The target was the plastocyanin-like domain of rat hephaestin.

Target sequence: QRKDVDHNFFLLFSVIDENLSWHLDDNIATYCSDPASVDKEDGPFQDSNRMHAINGFVFGNLPELSMCAQKHVAWHLFGMGNEIDVHTAFFHGQTLSIRGHRTDVAHIFPATFVTAEMVPQKSGTWLISCVVNSHLKSGMQAFYKVDSC

Starting binder: GSFSYKHSHSKFYKEQREFTKLVLKLLRAINDGDDDEDVFKLMKKIAKFPPNPKFYKVVRQLIKIFLKLR

All structures and binding outcomes described here were computed, not measured.

## Trial 1: F3G

Carrying F3G, the binder was predicted to bind more strongly than the starting design. In the N-terminal loop, F3 had rested against the target's C32, F45, S48 and N49. Glycine only grazed that area, but binder Y5 gained contact with target C32 and a hydrogen bond to N27. Removing the ring may have let the loop settle better. This became the working design.

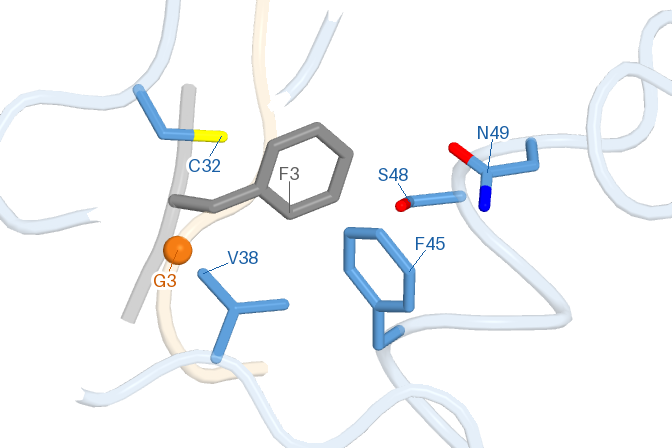
F3G near target C32, F45, S48 and N49, with the old side chain gray, the new one orange and target residues blue. Dashes in these pictures mark polar contacts in a single prediction; only those that persist from model to model count as bonds in the text.

## Trial 2: S2P, S10T, L27M

These three mutations were modelled together and appeared to enhance binding. In helix 1, L27 had touched the target's F78, whereas the longer, flexible methionine also reached F10, H76 and F113. T10 preserved serine's hydrogen bond to target E18 and added packing, although binder Y5 lost hydrogen bonds. No single mutation could be credited, and all three were kept.

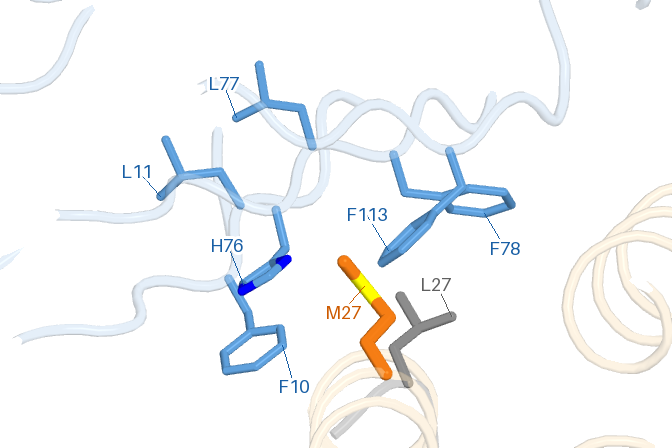
L27M among target F10, H76, F78 and F113.

## Trial 3: R28N

Under R28N, the predicted interaction was essentially unaffected. Both side chains lay against the target's F10, suggesting that this helix 1 position needed neither arginine's length nor its charge. R28 stayed.

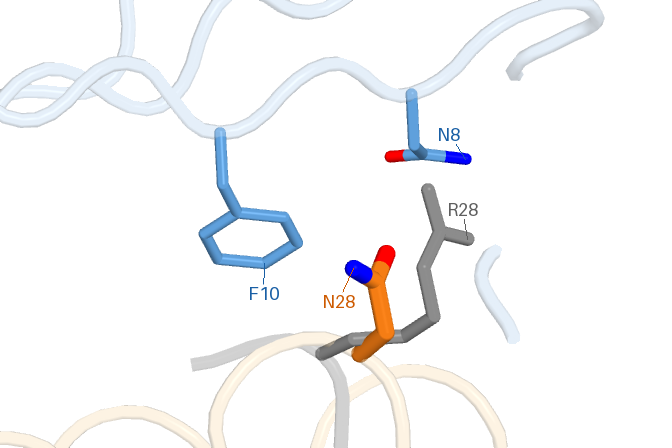
R28N beside target N8 and F10.

## Trial 4: F12Y, P50R, N52F

Against the working design, this triple variant was predicted to bind tighter. Y12 retained the ring's contacts with target I16, D17, E18 and S21 and added a hydrogen bond to the D17 backbone. A previously detached part of the binder's loop also engaged: F52 met target L20, and the backbones of R50 and P51 hydrogen-bonded to W22. Either region could have contributed, and all three mutations were carried forward.

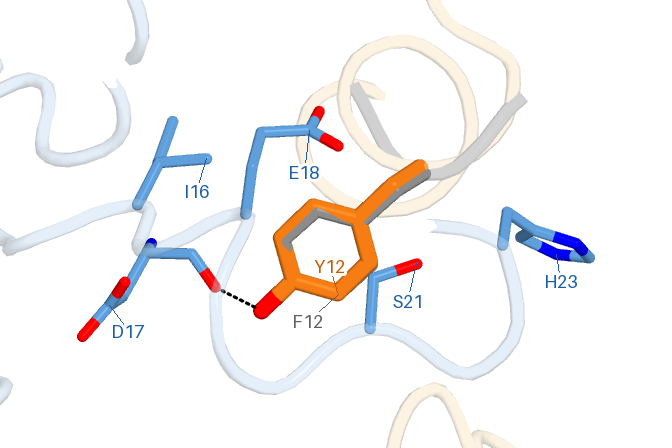
F12Y alongside target I16, D17, E18 and S21.

## Trial 5: T20Y

For T20Y, predicted binding deteriorated sharply. The small threonine in helix 1 had fitted against the target's L12 and N55. Tyrosine left N55 for S14 and I16, and binder R17, M27 and R50 each lost an interaction. The ring was probably too bulky for this site, and T20 remained.

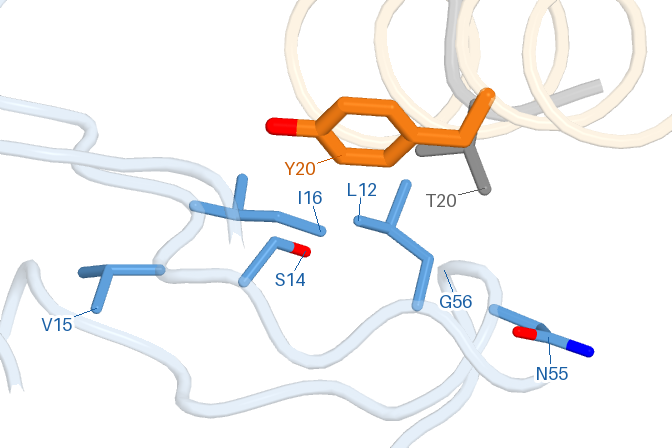
T20Y among target L12, S14, I16 and N55.

## Trial 6: S4P, E15R, R50Y

Carrying S4P, E15R and R50Y, the binder formed a far weaker predicted interaction. It shifted on the target, bringing P4 against target F59, while binder P2 lost its backbone hydrogen bonds to S33 and D34. Neither R15 nor Y50 held a stable contact, and position 50's bond to target W22 disappeared. The cause could not be isolated, and the set was discarded.

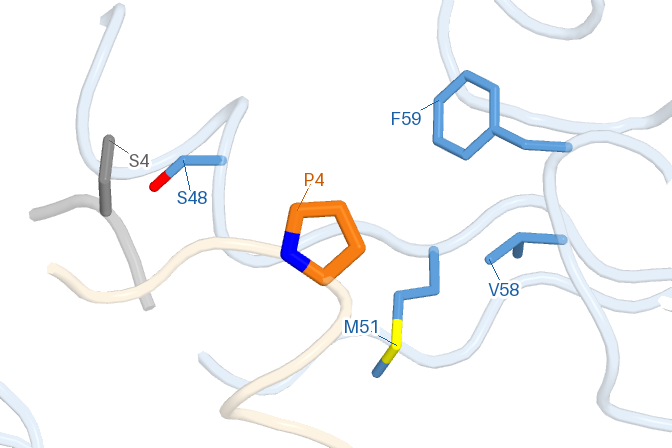
S4P near target M51 and F59, with the old binder superimposed on the new pose.

## Trial 7: L24I

Modelling L24I left binding apparently unaffected. Isoleucine maintained the contacts with target F10 and N55 and also touched L12. Either hydrophobic isomer seemed to suit this helix 1 site, so L24 stayed.

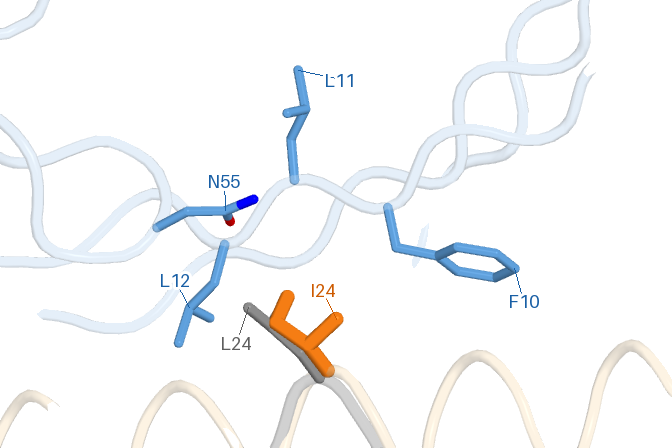
L24I against target F10, L12 and N55.

## Trial 8: K11I, L62I, L69R

With these mutations, the interaction was expected to be about the same. I11 still touched the target's H23. In helix 3, R69 still met target F113, perhaps through its aliphatic stem, while I62 held F78 but lost M80. Opposing effects might have cancelled, and the set was not adopted.

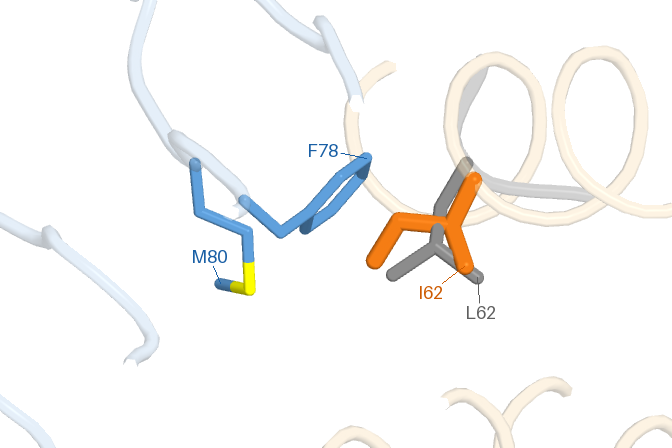
L62I beside target F78 and M80.

## Trial 9: P51A

Compared with the working design, P51A was predicted to bind more weakly. The backbone hydrogen bond to target W22 vanished, as did the neighbouring links from binder R50 to W22 and from F52 to L20. Proline's rigid ring probably held this loop in shape, so it was retained.

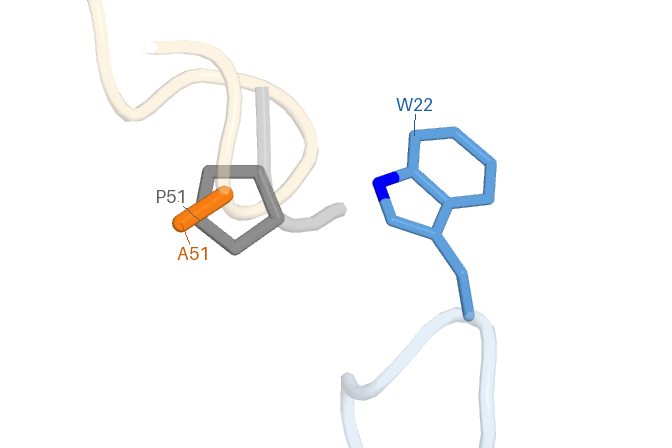
P51A next to target W22.

## Trial 10: Y5F, R50E, P53K

For this combination, computed binding deteriorated. F5 preserved tyrosine's contacts with target N27, Y31 and C32. E50 and K53, however, no longer engaged W22, and binder P51 and F52 lost interactions too. This pointed to the loop around position 51, without isolating a cause. None was kept.

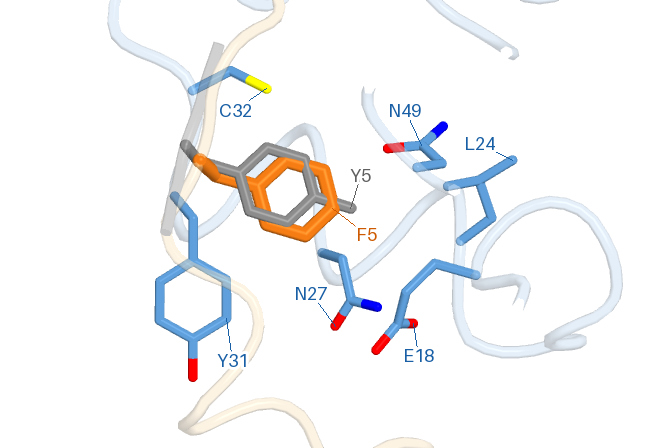
Y5F beside target N27, Y31 and C32.

## Trial 11: P53E

Carrying P53E, the binder was predicted to interact more weakly. Proline had lain against the target's W22. Glutamate made no lasting contact, and binder R50 and P51 lost their bonds to W22, despite a new salt bridge between binder K57 and target E83. Proline likely supplied both rigidity and a nonpolar face for the indole, and it stayed.

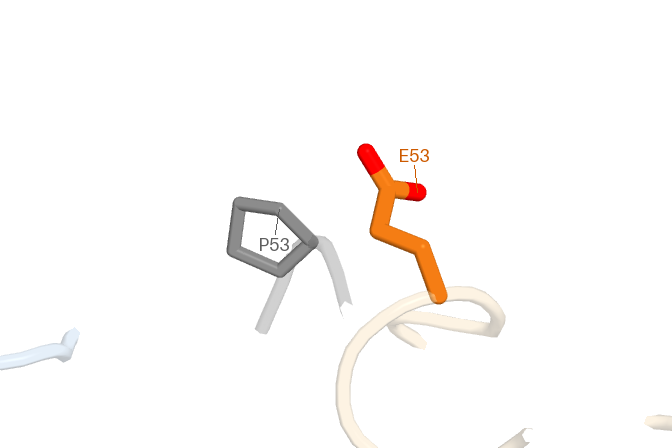
P53E, with the old binder superimposed on the new pose and no target residue near enough to draw.

## Trial 12: Y12F, Y13F, F19M

These helix 1 mutations, modelled together, appeared to leave binding unchanged. Both phenylalanines kept their ring contacts but gave up hydrogen bonds to the target backbone at D17 and G56. M19 only brushed target M80, which binder V23 now reached. Ring packing may have mattered more than the hydroxyls. The working design stood.

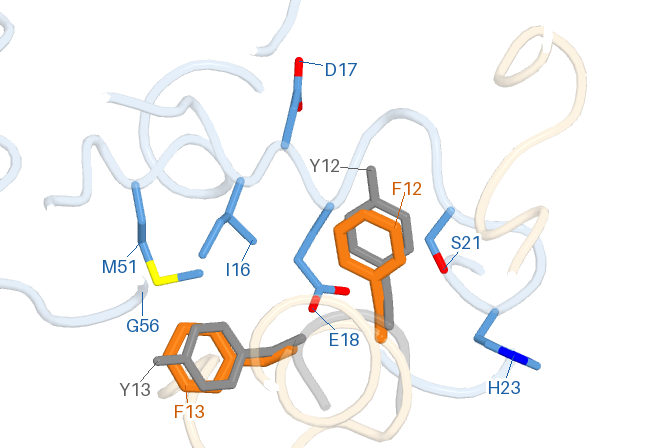
Y12F and Y13F near target I16, D17, M51 and G56.

## Trial 13: Y12Q, R50W, P51N

Under these mutations, the predicted interaction was strongly disfavoured. Q12 still hydrogen-bonded to the target's D17 but no longer covered I16. W50 and N51 lost their hold on target W22, and binder P2 released S33 and D34. Losing both an aromatic ring and a loop proline plausibly contributed, and the set was dropped.

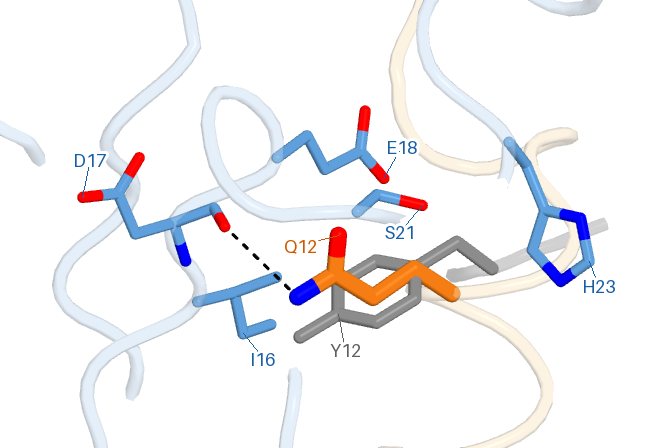
Y12Q near target I16, D17, E18 and S21.

## Trial 14: N31V

Set against the working design, N31V was predicted to bind tighter. Asparagine, in helix 1, had touched the target's F10, whereas valine also met H76 and F113. A compact, nonpolar side chain evidently suited this aromatic patch on the target's strands. V31 was carried forward.

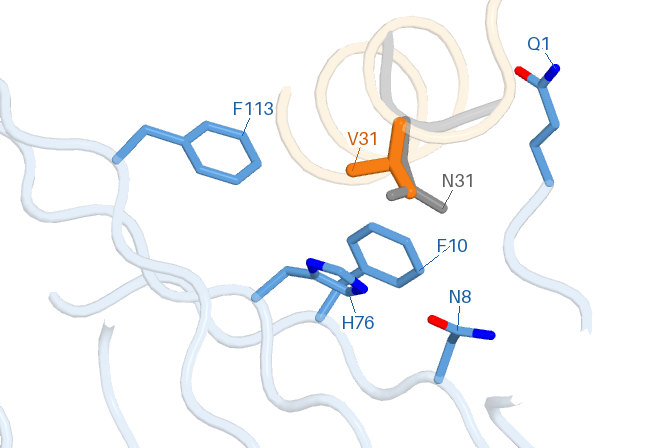
N31V against target F10, H76 and F113.

## Trial 15: V31H

With V31H, predicted binding declined. Histidine touched target Q1 and F10 but left H76 and F113, and binder F66 also lost F113. Like asparagine, the polar ring seemed a poorer match for the patch than valine, which remained.

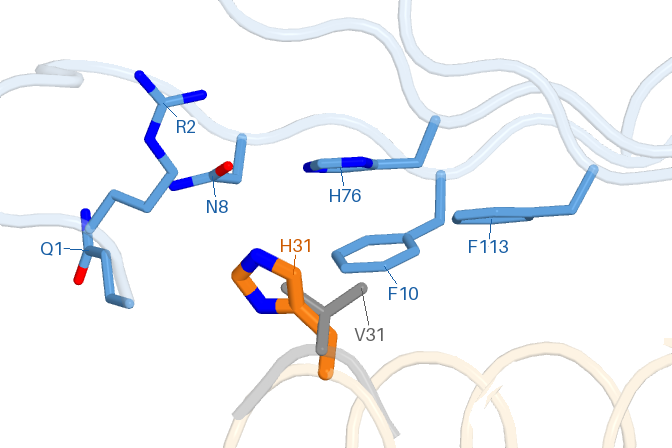
V31H near target Q1, F10, H76 and F113.

## Trial 16: L62I

Carrying L62I alone, the binder formed a stronger predicted interaction. Unlike in trial 8, isoleucine kept both target F78 and M80, and binder V23 gained contact with F78. Subtle repacking was possible, though the contacts explained little. I62 joined the working design.

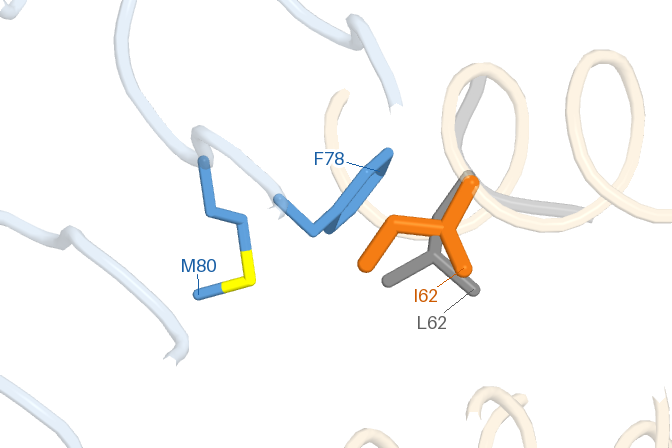
L62I against target F78 and M80.

## Trial 17: S4N, Q16Y, V58D

This combination was modelled and appeared to impair binding severely. N4 remained peripheral, Y16 added a hydrogen bond to target S14, and D58 bonded to the G81 backbone beside M80 and A111. Meanwhile, binder Y12 and R50 lost their bonds to D17 and W22. Extra bulk or a charge against nonpolar residues may have outweighed the gains. The set was rejected.

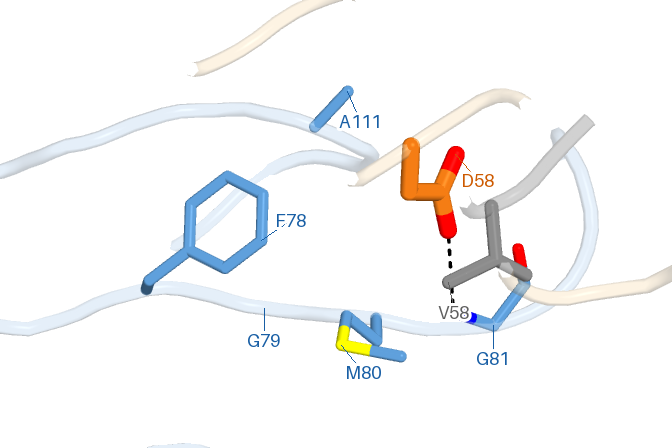
V58D near target M80, G81 and A111, with the old binder superimposed on the new pose.

## Trial 18: V58D

Under V58D alone, the predicted interaction was disfavoured, though less than in trial 17. Valine in helix 3 had skimmed the target's M80. Aspartate lay loosely by G81 and E83, and binder Y12 again lost its bond to D17. An acid may have been unwelcome near M80 and the like-charged E83, even though binder K57 formed a salt bridge to the latter. V58 stayed.

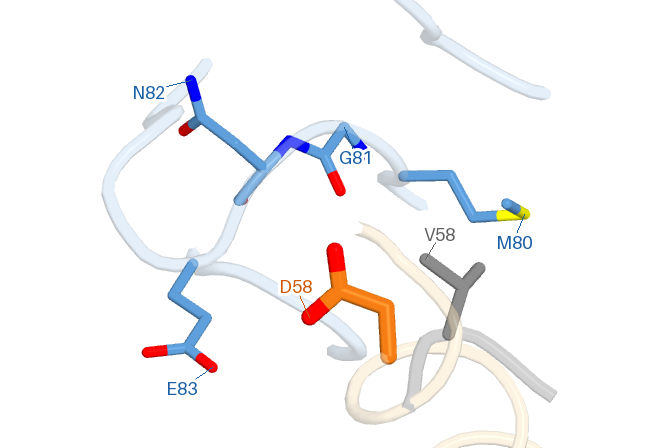
V58D near target M80, G81 and E83.

## Trial 19: K11P

The K11P variant and the working design were predicted to bind about equally. Proline touched the target's H23 as lysine had, and was probably tolerated because it sat at the start of helix 1. K11 was retained.

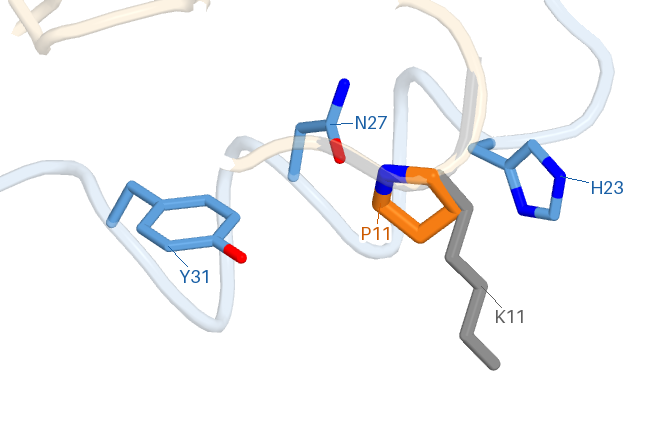
K11P near target H23, N27 and Y31.

## What the predictions favoured

The best design came from trial 16 and was predicted to bind far better than the start, with a confidently modelled interface. It carried S2P, F3G, S10T, F12Y, L27M, N31V, P50R, N52F and L62I.

Final binder: GPGSYKHSHTKYYKEQREFTKLVLKLMRAIVDGDDDEDVFKLMKKIAKFRPFPKFYKVVRQIIKIFLKLR

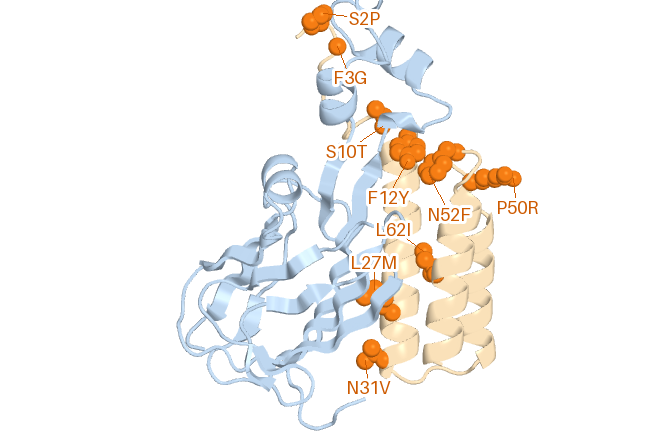
The final complex, with the target pale blue, the binder pale orange and side chains that differ from the start as orange spheres.

The predictions favoured nonpolar cover for the target's F10, L12, H76, F78, M80 and F113, supplied by binder L24, M27, V31, I62 and F66. Position 31 did best with compact valine, and position 20 with small threonine rather than tyrosine. Aromatic rings at binder positions 12 and 13 covered target I16, and their hydroxyls appeared dispensable.

At the target's L20 and W22, the models favoured the binder loop R50, P51, F52 and P53, with both prolines intact. Every variant replacing R50 also fared worse, though it was never replaced alone. The N-terminal loop did better with glycine than phenylalanine at position 3, while positions 11 and 28 tolerated change. The predictions argued against bulk at position 20, polar side chains at 31, aspartate at 58 and loosening the loop that held the target's W22.